# Fitting a helical minibinder to a BACON domain-containing protein

The surface this binder covers is a patch of strands and loops, with aromatic and aliphatic side chains among charged ones, beside a hydrophobic stretch near the target's N-terminus. The target is a BACON domain-containing protein from Bacteroidales. Every structure and outcome here is computed, and none comes from an experiment.

Target sequence: MKRLNFFKLLSLVMFSIFSSCSTPSFEETIDGKQSDTIGLSINDTTVDSNGKQLTATTQGMNWKFSEIYDNSKMIEFDNQTTLPFSINGEWFSIVKQSETKFAINVSPNKTGKCRVLEIVMVDRNYSCRLNISQNK

Starting binder: SKEEIIEKIIKIIEKLIDIVEKLLNINPEKYIEKIKKILKIIDKLLQILEKIAPDDNEEAAEVLEEAWLFVNKVKYFIYRLRKALAQ

Computed backbone of the complex, before any changes:
Amino acid sequence: MKRLNFFKLLSLVMFSIFSSCSTPSFEETIDGKQSDTIGLSINDTTVDSNGKQLTATTQGMNWKFSEIYDNSKMIEFDNQTTLPFSINGEWFSIVKQSETKFAINVSPNKTGKCRVLEIVMVDRNYSCRLNISQNK
Amino acid sequence: SKEEIIEKIIKIIEKLIDIVEKLLNINPEKYIEKIKKILKIIDKLLQILEKIAPDDNEEAAEVLEEAWLFVNKVKYFIYRLRKALAQ
Repeated sequence: MKRLNFFKLLSLVMFSIFSSCSTPSFEETIDGKQSDTIGLSINDTTVDSNGKQLTATTQGMNWKFSEIYDNSKMIEFDNQTTLPFSINGEWFSIVKQSETKFAINVSPNKTGKCRVLEIVMVDRNYSCRLNISQNK
Repeated sequence: SKEEIIEKIIKIIEKLIDIVEKLLNINPEKYIEKIKKILKIIDKLLQILEKIAPDDNEEAAEVLEEAWLFVNKVKYFIYRLRKALAQ
């Protein structure tokens, strides 16, 4: 099936709408409460300008990364079944270390502006979002 | 046969995905509620497909993975669209 190519185009159109340091609520527009089959260990986090490494774990084993945004700019990537694998942006890297563990590395921020890494994860019909904001 | 039912469900899912893609291209703001309704139908069909398809049916497994990803991506797109409109 080749339907995912339309998804990338559609995400590209939306992704230039927002530029903000603040993190809007995800739950207000997603179709109500679903059973959390991911069980993500960390919440939205703000890091200082020096950079940081974060580690996340999950209770579920069947999730995958769905969408990743550098502020509002979509990052292209493919999930891989061979672990570990990395997704790299200009100022961050995400390493899926196992089916239940990934690390986020955030570089020092020399831009003079706040920046946000937005990670969307999915498992079947459930999704969740993790925002990592970095101070100027 | 069971395999014929599976193939029909897959084809219906594919057609519904095509409809959602067309509505998104025409005017996502106007068709948000219709798109949400179609996504719920796709999700229900995917749950049925997951229950009836044998584990070794590779076509069904690909459809399950790709179509649920599509559903979640469209839901996330609608979320971002509604946020933009609220501002």

The binder has 87 residues in three helices, and helix 3 supplies most of the contacts. Each step makes substitutions in the best binder so far, called the template, and is judged against it.

## Step 1: W68->H

The binder's W68, on helix 3, packs against target loop residues R124 and N125. Histidine here is predicted to impair binding. The variant has no reliable pose, but the smaller ring probably covers less of the loop than tryptophan does. The template keeps W68.

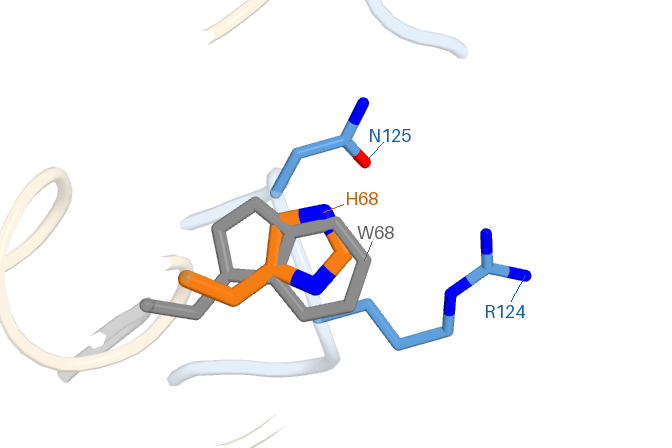
W68->H beside target R124 and N125, with the old side chain gray, the new one orange and target residues blue. Throughout, dashed lines are the polar contacts of just the one model drawn; the text goes by what most predictions agree on, which may be fewer bonds.

## Step 2: E14->Q, E21->R, D43->E and W68->H

On helix 1, E14 touches target M1 and E21 touches target F6. D43, on helix 2, hydrogen-bonds to target N125, which W68 also contacts along with R124. The combination is expected to be a much weaker binder and is dropped. Its placement is uncertain. Since histidine alone costs less, the other substitutions probably add to the loss.

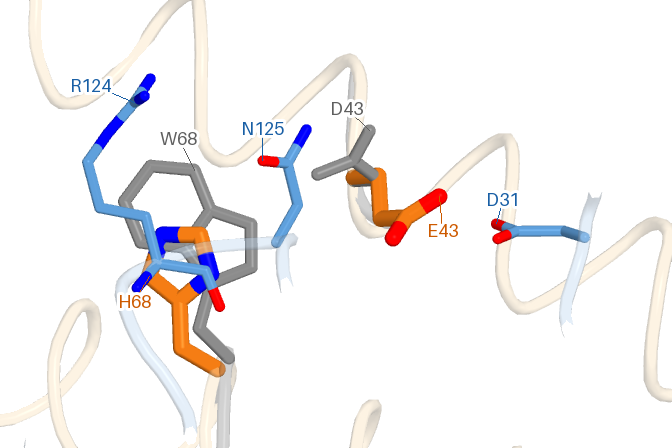
W68->H and D43->E, overlaid on the template's pose, with target D31, R124 and N125.

## Step 3: W68->Q

Glutamine replaces the tryptophan lying against target R124 and N125. The modelled interaction gets far weaker, with no dependable pose, so W68 stays. Glutamine fares worse than histidine, suggesting that this loop favors a broad aromatic face.

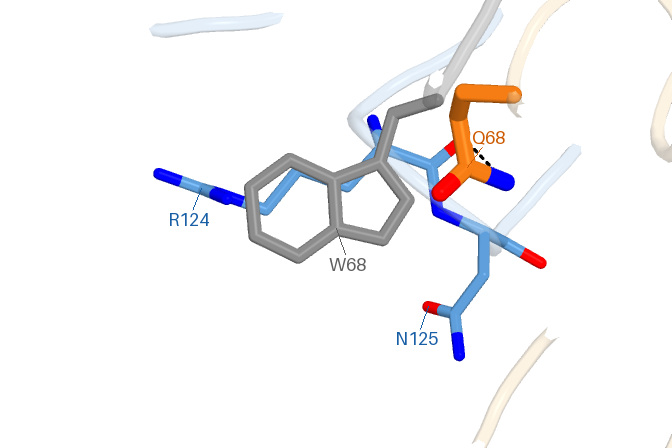
W68->Q next to target R124 and N125.

## Step 4: N72->S

N72, midway along helix 3, rests on target V122 and hydrogen-bonds to the backbone of target R124. Serine is predicted to improve binding and enters the template. It keeps the V122 contact and now hydrogen-bonds to target S66 and S127, so a short hydroxyl side chain seems to suit this polar spot. On helix 1, E21 also gains contact with target R3, and L24 and N25 with target F6.

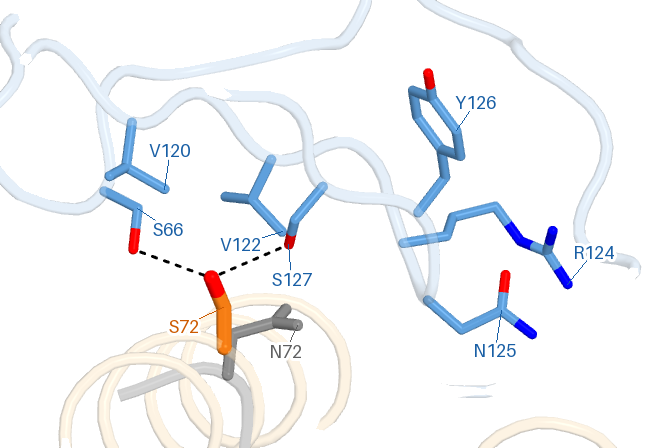
N72->S among target S66, V122, R124 and S127 and their neighbors.

## Step 5: N25->E and E65->D

N25 touches target F6, while E65, on helix 3, packs against target K64 and forms a salt bridge with it. The pair outperforms the template in silico, and both are carried forward. E25 still touches F6, and the shorter D65 keeps the salt bridge without the packing. These contacts do not explain the gain or show which substitution provides it.

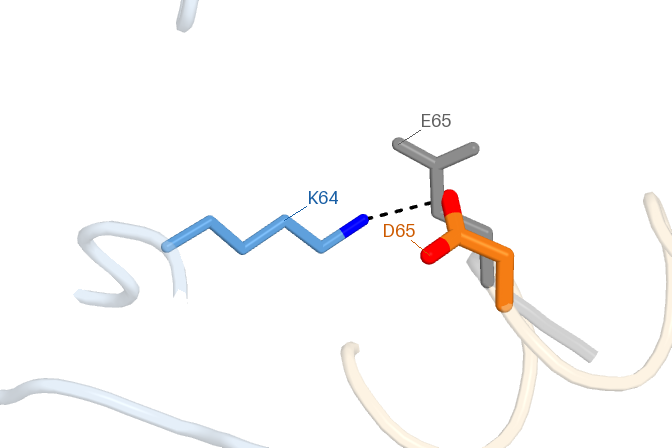
E65->D beside target K64.

## Step 6: Q47->R

Q47, on helix 2, only grazes target R124 and N125. Arginine is expected to hurt, and the template is unchanged. The new side chain brings a positive charge close to R124, making repulsion the likely cause.

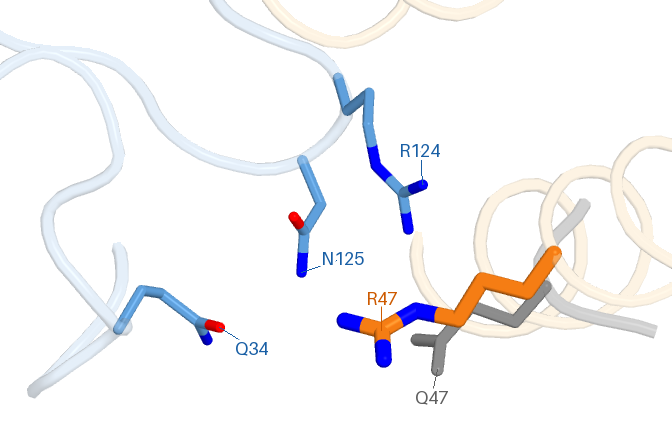
Q47->R near target Q34, R124 and N125.

## Step 7: F70->N and Y79->D

Both positions lie on helix 3. F70 packs against target R3 and F7. Y79 lies against target S25, F26, T29 and R129, hydrogen-bonding to R129 and the backbone of P24. This variant is expected to be a far weaker binder and is discarded. No trustworthy pose emerges. Exchanging two rings for short polar groups plausibly removes much of the packing, though their separate costs are unknown.

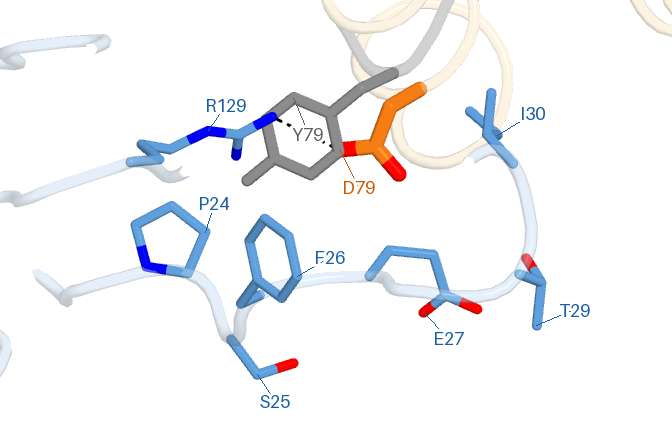
Y79->D with target residues including P24, F26, T29 and R129.

## Step 8: L69->A and Q87->N

L69, on helix 3, sits against target K64 and S66, and the C-terminal Q87 touches target I17. Shortening both is predicted to impair binding severely, so neither is kept. Both lose steady contact, and the hydrogen bonds from binder S72 to target S127 and from binder K73 to the target S66 backbone disappear. Leucine may help seat this part of the helix, but its role is not isolated.

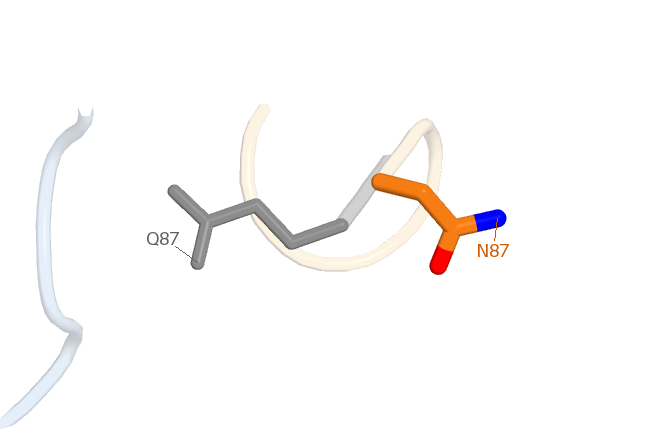
Q87->N, with the old binder overlaid on the new pose and no target residue near enough to draw.

## Step 9: L24->I

L24, on helix 1, packs against target F6 and L10. Its isomer underperforms in silico, and leucine remains. I24 touches the same residues, but binder D18 and E21 lose target R3, and binder E25 loses F6. Binder F70 and F77 gain contacts with target F6 and V13, respectively. Branching nearer the backbone may rearrange the packing at helix 1's expense.

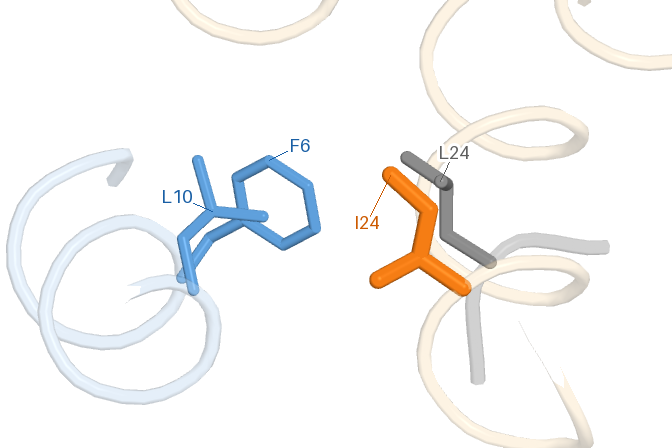
L24->I against target F6 and L10.

## Step 10: V71->A

V71 belongs to helix 3 but has no lasting contact with the target. With alanine, the modelled interaction gets stronger, and the template takes it on. A71 makes no steady contact either, so the interface offers no explanation. Alanine's greater preference for helices may contribute.

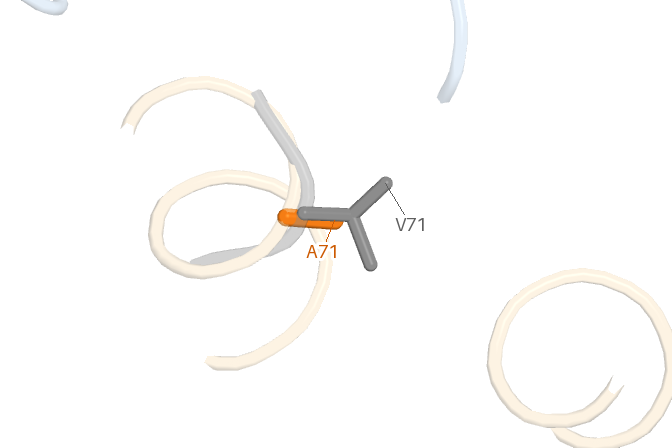
V71->A, with no target residue near enough to draw.

## Step 11: L69->K and R80->Y

L69 contacts target K64 and S66. R80, farther along helix 3, packs against target Y69 and forms a salt bridge with target E118. Together the substitutions are expected to hurt greatly and are set aside. The pose is unreliable. Lysine could be repelled by K64, and tyrosine cannot form the salt bridge, so either could be responsible.

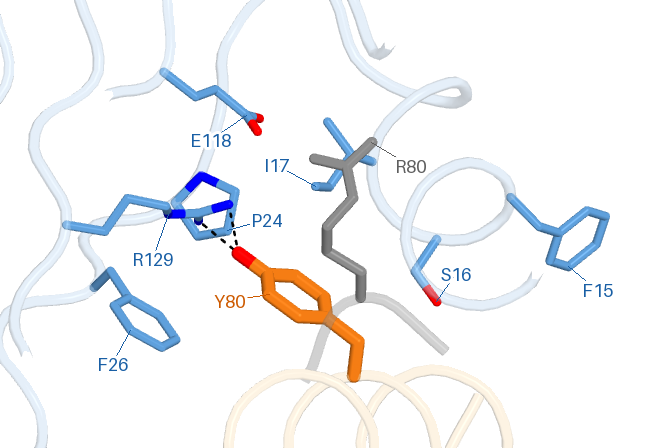
R80->Y with target residues including F15, F26, E118 and R129.

## Step 12: K73->V

K73, on helix 3, packs against target F7 and E67, pairs with E67's charge and hydrogen-bonds to the target S66 backbone. Valine underperforms by a wide margin in silico, so K73 stays. The variant cannot be placed with confidence, but valine has neither lysine's reach nor its charged tip, which likely accounts for the loss.

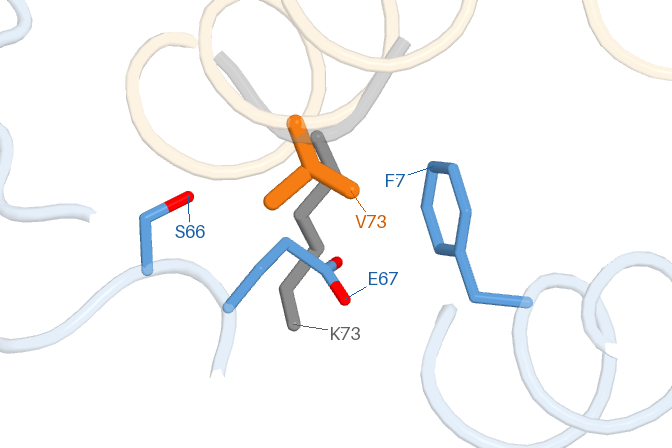
K73->V, overlaid on the template's pose, with target F7, S66 and E67.

## Step 13: E66->W and S72->L

The binder's E66 touches target M1 and hydrogen-bonds to its backbone. S72 hydrogen-bonds to target S66 and S127 and contacts target V122. The modelled interaction becomes much weaker, and the template stands. There is no credible pose to inspect. Leucine lacks serine's hydroxyl and may crowd the site, though the bulky tryptophan could also interfere.

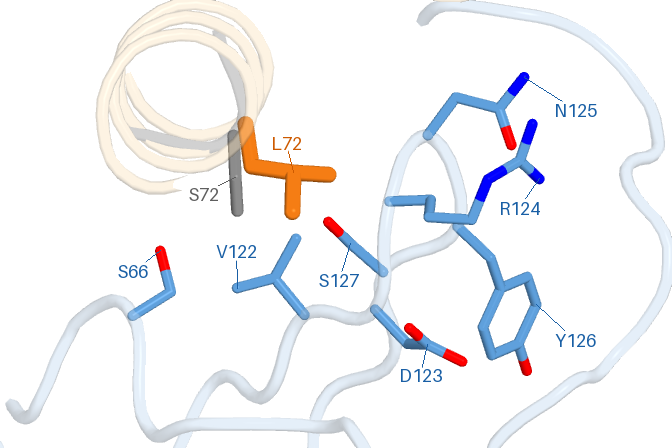
S72->L, overlaid on the template's pose, with target residues including S66, V122 and S127.

## Step 14: K11->E, E21->Q, K36->E and E58->K

K11 on helix 1 and E58 on helix 3 have no steady target contact, and K36 on helix 2 just brushes target T29. E21 packs against target R3 and F6, with a salt bridge to R3. The variant is expected to be a stronger binder and becomes the template.

The pose shifts. Q21 only skims target F6 and L9, and the other new residues make no steady contact. Binder D43 gains packing on target I30, though it nears the like-charged D31, and binder K73 gains packing on target S66. Binder L24 and E25 lose target F6, and binder F70 loses target R3. The altered charges may favor this seating, but no single substitution can be credited.

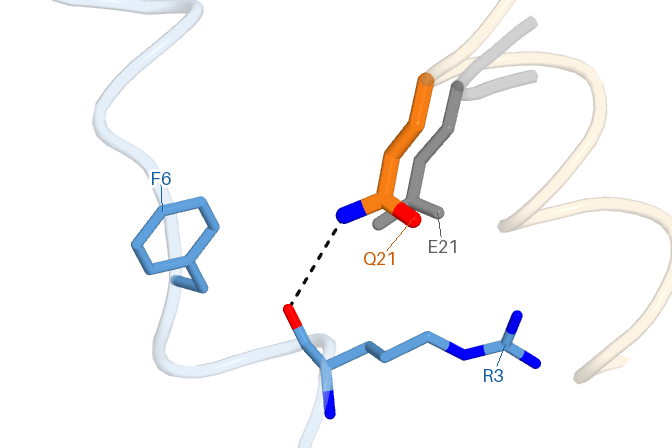
E21->Q near target R3 and F6.

## Step 15: E66->L and A84->P

On helix 3, E66 now lightly touches target L4 and N5, while A84 packs against target F15. The pair is predicted to impair binding sharply and is not retained. The pose moves, with L66 meeting target F6 and P84 making no steady contact. Binder F77 and Y79 gain packing on target V13 and R129, but binder D43, F70 and K75 lose target I30, F7 and E28, respectively. Proline may distort the helix end, although leucine could share the blame.

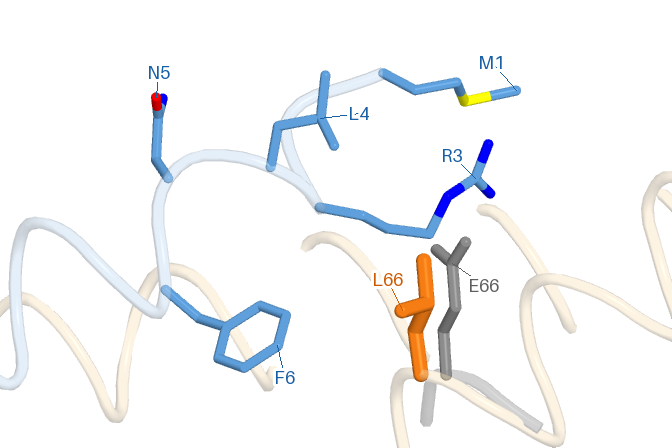
E66->L beside target residues M1 and R3 through F6.

## Step 16: V63->Y, W68->T, K73->F and Q87->F

V63 makes no steady contact, and Q87 grazes target S16. W68 covers target R124 and N125, while K73 engages target S66 and E67 through packing, a hydrogen bond and a salt bridge. This set is expected to hurt badly, gives no reliable pose and is dropped. The result fits the earlier losses at W68 and K73, without separating the four effects.

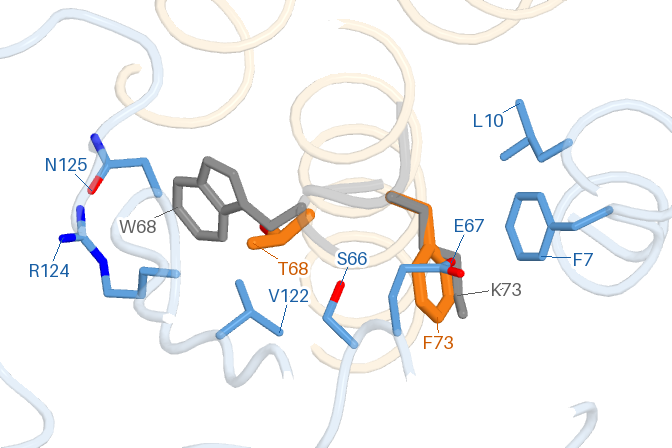
K73->F and W68->T, overlaid on the template's pose, with target residues including S66, E67, R124 and N125.

## The resulting binder

The best design is the template from step 14, carrying K11->E, E21->Q, N25->E, K36->E, E58->K, E65->D, V71->A and N72->S. It is expected to be a much stronger binder than the start, and its interface is predicted with confidence.

Final binder: SKEEIIEKIIEIIEKLIDIVQKLLEINPEKYIEKIEKILKIIDKLLQILEKIAPDDNKEAAEVLDEAWLFASKVKYFIYRLRKALAQ

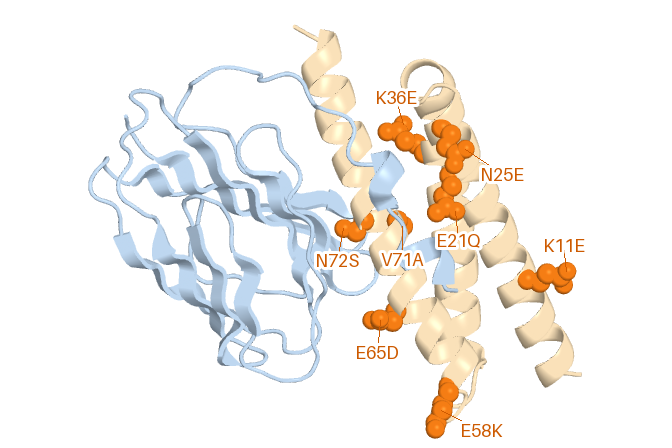
The final complex, with the target pale blue, the binder pale orange and side chains that differ from the start as orange spheres.

## What this target wants

The predictions favor an interface carried by helix 3. Single substitutions give the clearest support: tryptophan at binder position 68 against target R124 and N125, serine at 72 between target S66 and S127, and lysine at 73 reaching target S66 and E67. Away from the contacts, alanine is favored over valine at 71.

Other preferences rest on grouped substitutions or modelled contacts alone. The binder's hydrophobic L69 and F70 meet target K64 and F7, respectively. Its aromatic Y79 covers target F26, as does Y76, which is never varied and also reaches target Y69 and V120. Binder E50, D65, K75 and R80 offer opposite charges to target R124, K64, E28 and E118, in that order.

The predictions argue against shrinking binder W68, shortening K73, putting isoleucine at 24 or placing a positive charge at 47 near target R124. More tentatively, they discourage bulk at binder position 72, proline at 84 and short polar replacements for the aromatics of helix 3.